# Mutating a nanobody against a Solirubrobacter protein

The target was the Activator of Hsp90 ATPase-like protein from Solirubrobacter, possibly a single domain of it.

Target sequence: MPVVNRDVVLPCDRERAWELITEPAELEEWFGEAVEFEAAEDAPLRVRDGDQTREGVVEEVTEGERIVFRWGDSRVEWRLEDAVSGTRFLVTEHRYARDTVTWGPKLLALSAASALCLA

Starting nanobody, numbered sequentially along its chain: QVQLVESGGGSVQAGGSLRLSCAASGYTDSISIMGWFRQAPGKEREGVAALVPEYGKAYYADSVKGRFTVSLDNAKNTVYLQMNSLKPEDTALYYCAAFPVDLEVSDPDPLLLYWGQGTQVTVSA

Modelled complex:
């Protein structure tokens, strides 16, 4: 079963990084369009990713640290860790099918949005 | 190594417009993000706008959304900041910055930032 791991250091403190990955308005800057998302166990989620609409559910939340959700045929874990230059954001995706999210472009977008934190 | 040179700063009255330029040279193939920052006297530097050159997606601070537009001229390796409807609160030294992004491995000192020298923008009431 394929696993995808990606990470990036965001030049933001943990509180701001958490907002970037949990607030729908922030997620719409990097993750997808028409975002419905709540960082709460069992909350439904919906996002338009390119020409697809992906639906799923949030499975686990540790505020400021970790979110696990399922969508389509994947299980995704987002984690935040402290880093010297800011906050490290880690993505782990367990793929059950070949048609999965391409995280590279999304993390570049997140990095650009977070660059505004370089104050 | 990357060198960044800003230009286009100046003085305008409130409601006016300016366009800033940031010309990049050197090993620019490694740059993933370019951005604009500003620092007013007695204040901390703040982010204004950022751009992913590869696909041109831009991001803006709330205070400038709808008034400022960032764009790229790939042929000239130049990023622009078009500033419209300027306010006295926009008065600051404006900096261009650029950096790579490593998506697979991060190091505790990973943010290799390149900064320009800055260009002054002054907006009179």
């Amino acid at each position: 079963m394929p696993v995808v791991n990606r990470d990036v250091v965001l030049p933001c403190d943990r509180e701001r990084a958490w907002e970037l990955i949990t607030e729908p308005a922030e997620l719409e800057e990097w993750f997808g369009e028409a975002v419905e998302f709540e960082a709460a166990e069992d909350a439904p989620l919906r996002v338009r990713d390119g020409d697809q609409t992906r639906e799923g559910v949030v499975e686990e939340v540790t505020e400021g640290e970790r979110i696990v959700f399922r969508w389509g045929d994947s299980r995704v874990e987002w984690r935040l860790e402290d880093a010297v230059s800011g906050t490290r954001f880690l993505v782990t995706e367990h793929r059950y099918a070949r048609d999965t999210v391409t995280w590279g472009p999304k993390l570049l977008a997140l990095s650009a949005a977070s660059a505004l934190c370089l104050a | 190594q990357v060198q960044l040179v800003e230009s286009g700063g100046g003085s305008v009255q409130a409601g006016g417009s300016l366009r800033l330029s940031c010309a990049a040279s050197g090993y620019t193939d490694s740059i993933s993000i370019m951005g604009w920052f500003r620092q007013a006297p007695g204040k901390e530097r703040e982010g204004v706008a950022a751009l992913v050159p590869e696909y041109g997606k831009a991001y803006y601070a709330d205070s400038v959304k709808g008034r400022f537009t960032v764009s790229l001229d790939n042929a000239k390796n130049t990023v622009y900041l078009q500033m419209n409807s300027l306010k006295p609160e926009d008065t600051a030294l404006y900096y261009c910055a650029a950096f790579p992004v490593d998506l697979e491995v991060s190091d505790p000192d990973p943010l290799l930032l390149y900064w320009g020298q800055g260009t002054q923008v002054t907006v009179s009431a």

All structures, and all verdicts on whether a mutation strengthened, weakened or preserved binding, were computed rather than measured.

## 1. F99K, V101L, L103R

The first variant made three mutations in the binder's CDR3: F99K, V101L and L103R. Phe99 had rested against target Ala115 and Leu118, and Val101 against target Leu108. Leu103 had touched target Val8, Gly104 and Leu107 while sharing a backbone-to-backbone hydrogen bond with Asp7.

Computed binding went down sharply, and the starting design remained the incumbent. The variant could not be placed reliably on the target. Burying two positive charges against a largely nonpolar surface was probably costly, although the three effects could not be separated.

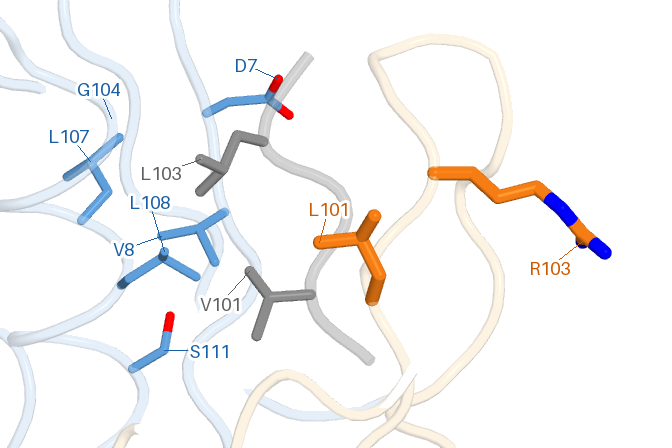
L103R and V101L, with the variant laid onto the earlier pose, showing old side chains in gray, new ones in orange, and target Asp7, Val8, Gly104, Leu107, Leu108 and Ser111 in blue. In every panel, a dashed line is a polar contact in that particular model; a bond that most other predictions lack is treated as absent in the text.

## 2. I33Q, Y59R, P110E

I33Q, Y59R and P110E changed one residue in each CDR. Ile33 had lain against target Ser111 and Ala112. Tyr59 had covered target Glu29, Ala109, Ala112 and Ala113 and hydrogen-bonded to the Glu29 backbone, while Pro110 had only grazed target Ser85.

The variant ranked far worse than the incumbent. No trustworthy binding geometry emerged. The alanine-rich face of the target helix likely offered too little to repay glutamine and arginine for shedding their water.

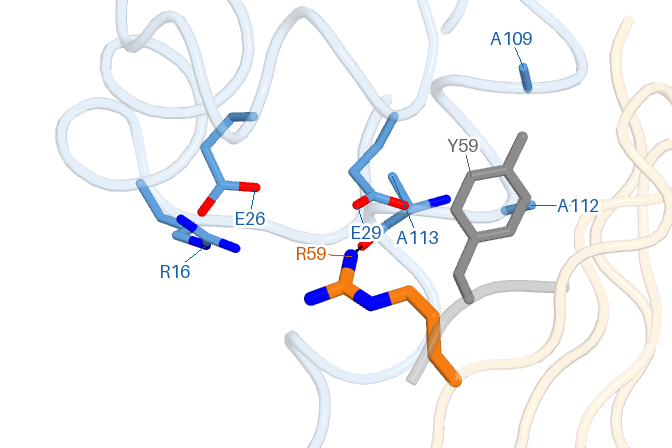
Y59R with target Arg16, Glu26, Glu29, Ala109, Ala112 and Ala113.

## 3. Y55M, S106K

Y55M replaced a CDR2 tyrosine that brushed target Pro105 and Leu108. S106K replaced a CDR3 serine hydrogen-bonded to target Asp7.

The pair was predicted to be neutral and was not kept. Met55 settled against target Pro105, while target Arg88 gained a backbone hydrogen bond with binder Lys106 and a contact with binder Pro108. These gains may have offset the lost serine bond.

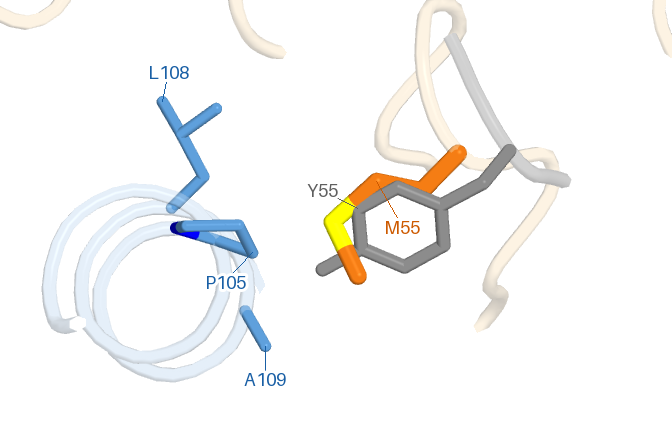
Y55M with target Pro105, Leu108 and Ala109.

## 4. L113V

L113V shortened a side chain near the end of CDR3 that contacted target Leu118.

This variant was expected to be a stronger binder and became the incumbent. Val113 still reached target Leu118. Further along the loop, binder Val105 gained contacts with target Asn5 and Arg6 and a backbone hydrogen bond with Asp7. The smaller side chain may have let CDR3 sit more comfortably along that target strand.

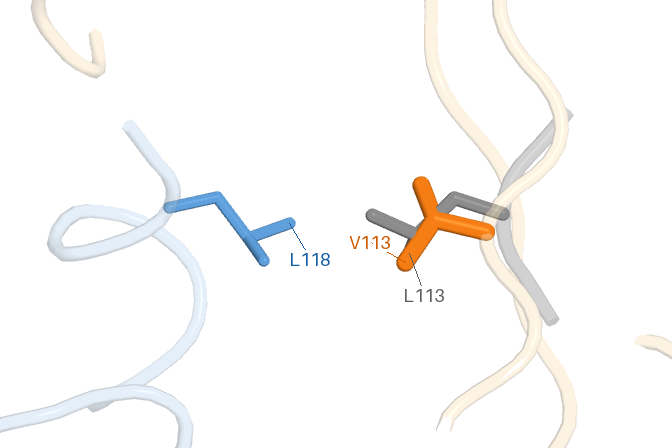
L113V beside target Leu118.

## 5. I33T

I33T altered the CDR1 isoleucine that lay against target Ser111 and Ala112.

The mutation was predicted to be strongly deleterious and was dropped. The modelled complex was too uncertain for contacts to be read. Threonine retains isoleucine's branching but is smaller and polar, which suggested that this site needed nonpolar bulk.

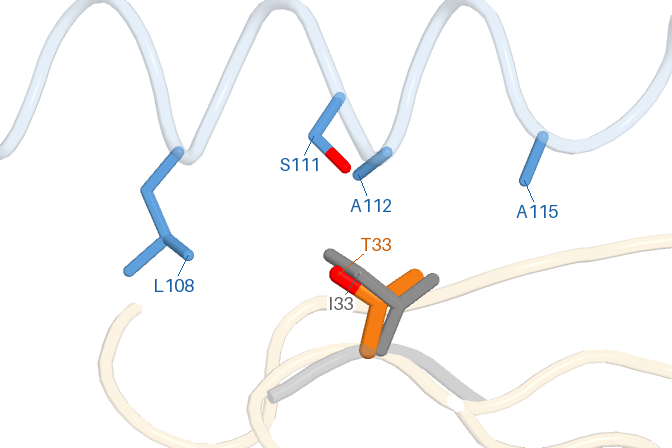
I33T with target Leu108, Ser111, Ala112 and Ala115.

## 6. V105P

V105P changed the CDR3 valine that touched target Asn5, Arg6 and Asp7 and made a backbone hydrogen bond with the last of these.

Computed binding was essentially unchanged, so the incumbent stayed. The proline only skimmed target Asn5, Asp7 and Arg88, and the hydrogen bond was gone. Either those interactions were worth little, or a stiffer loop compensated for them.

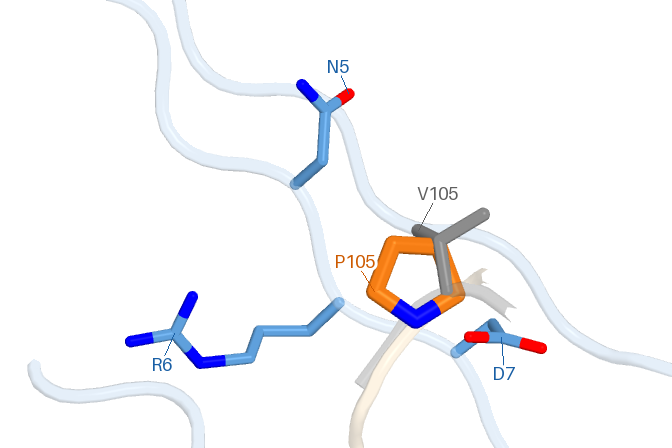
V105P with target Asn5, Arg6 and Asp7.

## 7. Y59F, V105P, L111Y

V105P returned alongside Y59F and L111Y. Binder Val105 had lain along target Asn5 to Asp7, and Leu111 had touched target Pro11. Tyr59 had covered the target's alanine patch and bonded to its Glu29 backbone.

The combination was superior by the score, and all three mutations entered the incumbent. Phe59 gave up the hydrogen bond but kept target Glu29, Ala109, Ala112 and Ala113. Tyr111 spread over target Val9, Pro11 and Ser85, the new proline lightly touched target Asn5 and Asp7, and binder Ala50 gained a contact with target Ala112. The wider reach of Tyr111 was a plausible contributor, though its effect was not isolated.

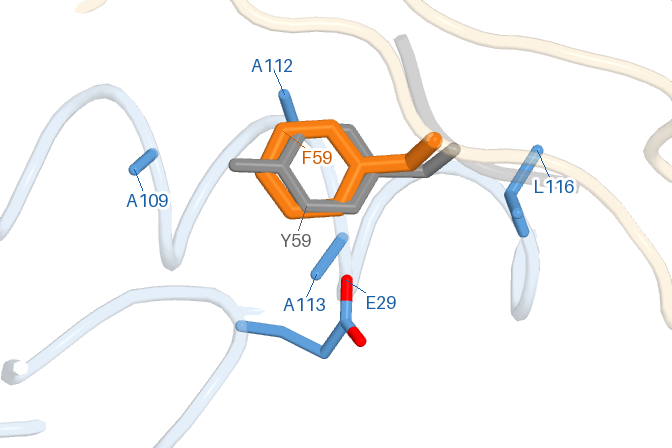
Y59F with target Glu29, Ala109, Ala112, Ala113 and Leu116.

## 8. E54W, Y55W, P110G

E54W and Y55W put adjacent tryptophans in CDR2, accompanied by P110G in CDR3. Glu54 had grazed target Leu108, Tyr55 had rested on target Pro105, and Pro110 had no consistent partner.

The variant was expected to be a much weaker binder. Trp54 found no lasting contact, Trp55 covered target Pro105 and Ala109, and Gly110 brushed target Val9, Ser85 and Arg88. Despite gains at target Val84 and Arg88, binder Leu103 lost its hold on target Asp7 and Val8, and binder Ala50 left target Ala112. The bulky rings may have shifted the nanobody away from more valuable contacts.

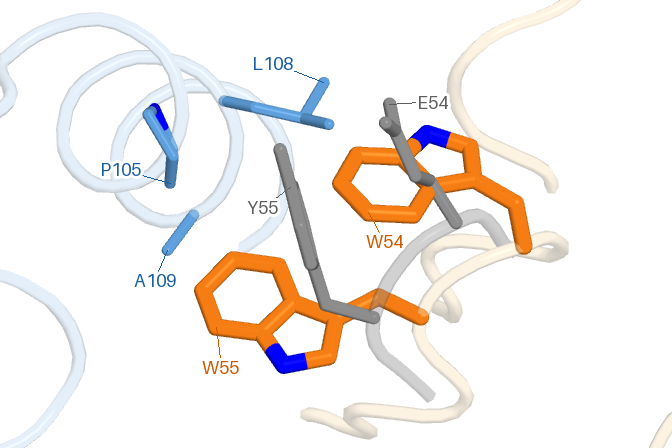
Y55W and E54W with target Pro105, Leu108 and Ala109.

## 9. D102S, P110G

D102S and P110G both fell in CDR3. Asp102 had marginally touched target Asp7, and Pro110 had made no steady contact.

The variant ranked level with the incumbent and was not adopted. Ser102 grazed target Asp7 and Val8, and Gly110 grazed target Val9, Ala83, Ser85 and Arg88. Binder Asp109 paired its backbone with that of target Val84, and Tyr111 reached target Gly86, but Val113 lost target Leu118. The loop seemed to have traded one set of contacts for another.

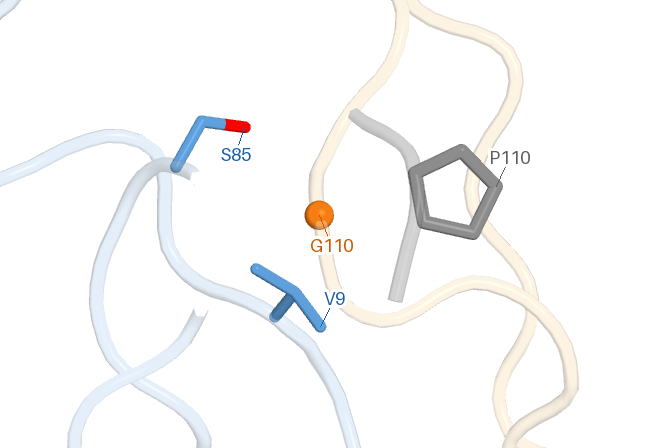
P110G with target Val9 and Ser85.

## 10. S32G, F99W

S32G removed a CDR1 side chain that skimmed target Leu108. F99W enlarged the CDR3 ring lying on target Ala115 and Leu118.

Computed binding fell steeply. Gly32 and Trp99 kept the same partners, but binder Leu103 lost target Leu108, and binder Val113 lost target Leu118. Tryptophan may have crowded its neighbours, or glycine may have loosened CDR1 next to Ile33.

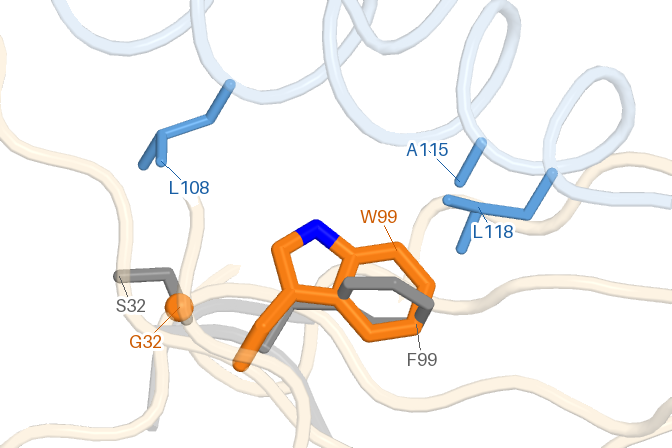
F99W and S32G with target Leu108, Ala115 and Leu118.

## 11. P53V, D102S

D102S was next paired with P53V in CDR2. Pro53 had no persistent target contact, and Asp102 had just reached target Asp7.

The pair was predicted to be beneficial and was carried forward. Val53 also stayed off the target and Ser102 brushed target Asp7 and Val8, while binder Tyr55 gained a hydrogen bond to the backbone of target Pro105. The direct contacts explained little. CDR2 may have relaxed, or repulsion between the two aspartates may have eased, although D102S had brought no net gain alongside P110G.

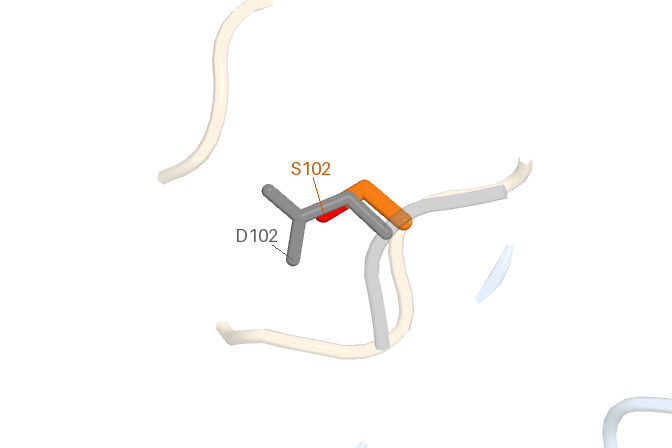
D102S, with no target residue close enough to be drawn.

## 12. P108D, P110G

P108D and P110G replaced two CDR3 prolines. Pro108 had lightly touched target Arg88, while Pro110 had no regular partner.

The score scarcely distinguished this variant from the incumbent, which was retained. Binder Asp108 and Ser106 made backbone hydrogen bonds with target Arg88, and Lys57 formed a salt bridge with target Glu29. Gly110 grazed target Val9 and Ser85, and Tyr111 lost the latter. Desolvation and greater loop flexibility may have cancelled the new polar interactions.

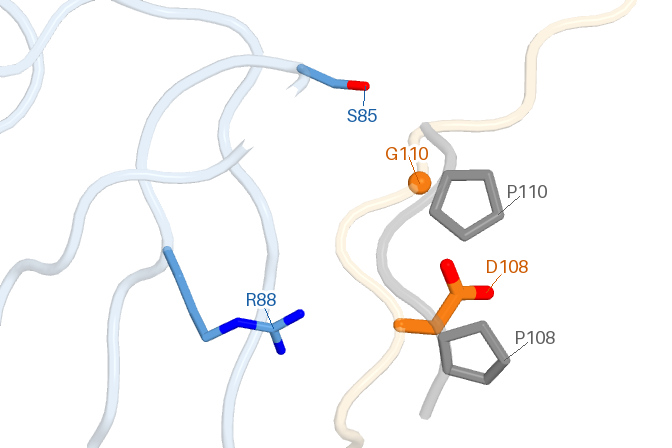
P108D and P110G with target Ser85 and Arg88.

## 13. F59M, P110Q, Y111P

This variant combined F59M, P110Q and Y111P. Phe59 had covered target Glu29 and the alanine patch, Tyr111 had spanned target Val9, Pro11 and Ser85, and Pro110 had lacked a steady contact.

It ranked worse than the incumbent. Met59 kept the same partners, but neither Gln110 nor Pro111 engaged the target consistently. CDR2 gained contacts along the helix, whereas binder Val101 lost target Leu108 and binder Pro105 lost target Asn5. Losing the Tyr111 ring was a likely part of the cost.

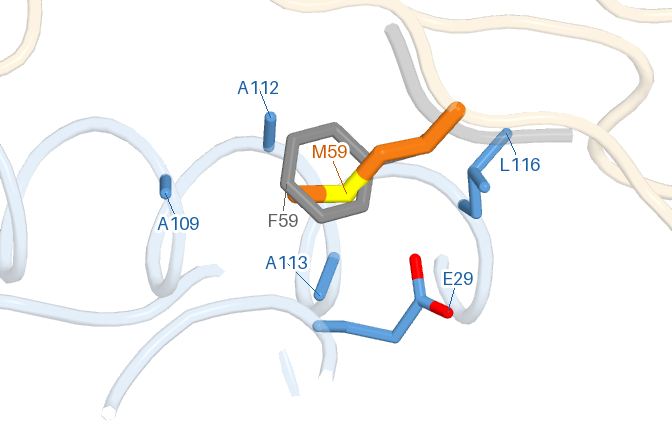
F59M with target Glu29, Ala109, Ala112, Ala113 and Leu116.

## 14. A50G, Y55G, D109M

A50G and Y55G removed CDR2 side chains that met target Ala112 and Pro105, respectively. D109M replaced a CDR3 aspartate that lay against target Ala83 and Val84 and hydrogen-bonded to the Val84 backbone.

The variant was far inferior by the score. Gly50 only grazed target Leu116, and Gly55 and Met109 had no stable partners. Binder Lys57 gained target Ala109, but Phe37 and Phe99 lost target Leu118, and framework Arg45 lost its bond to target Ala119. A looser CDR2 and the missing aspartate could each have unsettled the interface.

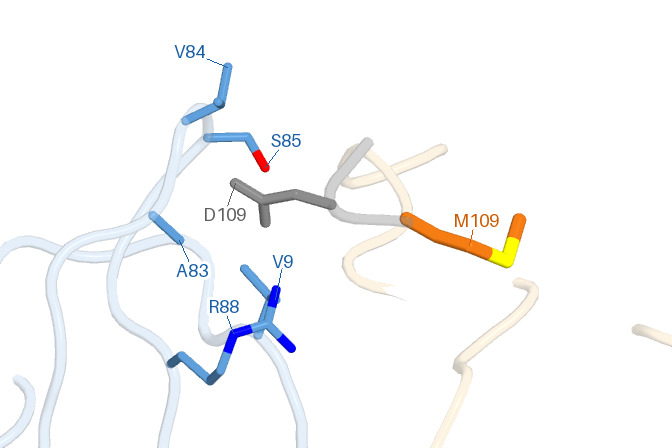
D109M with target Val9, Ala83, Val84, Ser85 and Arg88.

## 15. K57Y, D109I, V113F

K57Y, D109I and V113F came together. Lys57 in CDR2 had brushed target Glu29, Asp109 had held target Ala83 and Val84, and Val113 had touched target Leu118.

A much weaker binder was predicted. Tyr57 skimmed target Pro105 and Ala109, Ile109 made no steady contact, and Phe113 met target Pro11 instead. Binder Phe99 and Trp115 both lost target Leu118, and Tyr55 lost its hydrogen bond, despite new CDR2 contacts with target Leu108 and Leu116. Extra bulk at binder position 113 may have disrupted the cluster around Leu118, though losing Asp109 could also have mattered.

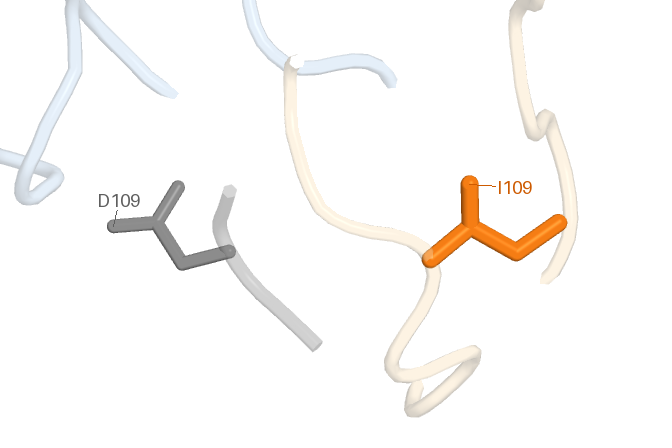
D109I, with the old binder laid onto the new pose and no target residue near enough to be drawn.

## 16. Y55S

Y55S shortened the CDR2 residue that rested on target Pro105 and hydrogen-bonded to its backbone.

The mutation was predicted to be neutral, and the incumbent stood. Ser55 made no lasting contact, so the ring and its bond appeared dispensable. That made the bond a doubtful explanation for the gain in variant 11.

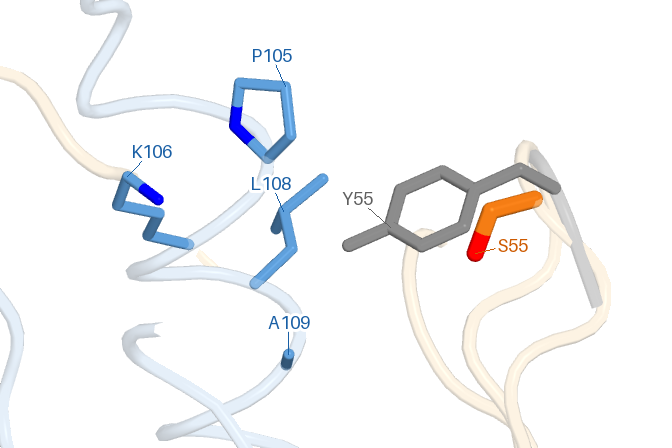
Y55S with target Pro105, Lys106, Leu108 and Ala109.

## 17. F99Y, E104P, D109P

F99Y, E104P and D109P all lay in CDR3. Phe99 had contacted target Ala115 and Leu118, Glu104 had grazed target Asp7, and Asp109 had held target Ala83 and Val84.

Computed binding dropped greatly. Tyr99 kept its partners, but neither new proline engaged the target. Binder Phe37 gained target Leu116, while binder Arg45, Leu103 and Pro105 lost their packing against target Ala119, Val8 and Asn5, respectively. The prolines may have distorted the loop, or the added hydroxyl may have suited its nonpolar surroundings poorly.

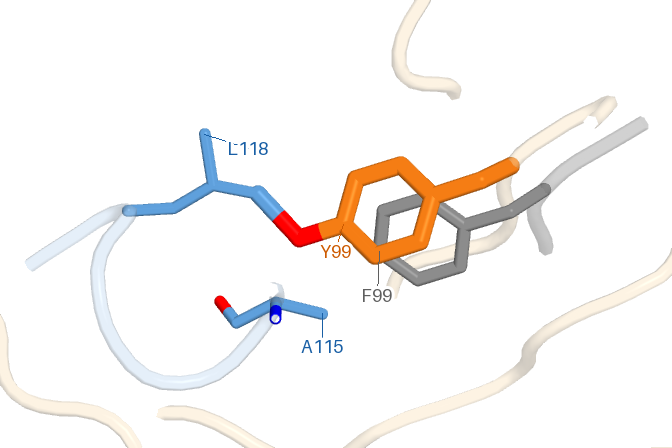
F99Y with target Ala115 and Leu118.

## The final design

Variant 11 was the best overall, carrying P53V, Y59F, D102S, V105P, L111Y and L113V. It ranked far better than the starting nanobody, and its interface was predicted with confidence.

Final sequence: QVQLVESGGGSVQAGGSLRLSCAASGYTDSISIMGWFRQAPGKEREGVAALVVEYGKAFYADSVKGRFTVSLDNAKNTVYLQMNSLKPEDTALYYCAAFPVSLEPSDPDPYLVYWGQGTQVTVSA

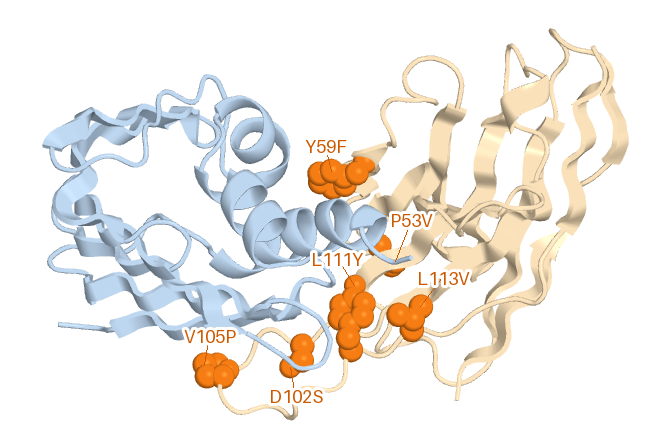
The whole final complex, with the target in pale blue, the binder in pale orange and side chains that differ from the start as orange spheres.

## What the predictions favored

The predictions favored closely fitted nonpolar side chains along the target helix from Gly104 to Leu116. Binder Ile33, Ala50 and Phe59 covered the region around target Ala112, while Val52, Val101 and Leu103 met target Leu108. The clearest evidence was at binder position 33, where threonine alone was strongly deleterious by the score. The ring at position 59 did not appear to need a hydroxyl.

Just beyond the helix, binder Phe37, Phe99, Val113 and Trp115 gathered around target Leu118, and Arg45 bonded to the backbone of target Ala119. Compact valine was preferred to leucine at position 113. Every variant replacing Phe99 ranked far worse, though each carried other mutations.

Along the target's strands and loops, the favored design used the Leu103 backbone to pair with target Asp7, a broad Tyr111 ring to cover target Val9, Pro11 and Ser85, and Asp109 to hold target Val84. Variants replacing Asp109 also ranked far worse, again always with other mutations.

The predictions disfavored combinations that put charges on the nonpolar helix face, added large rings to already fitted regions or stripped CDR2 side chains down to glycine. Binder position 55 tolerated serine, and extra polar contacts with target Arg88 or Glu29 brought no net computed gain.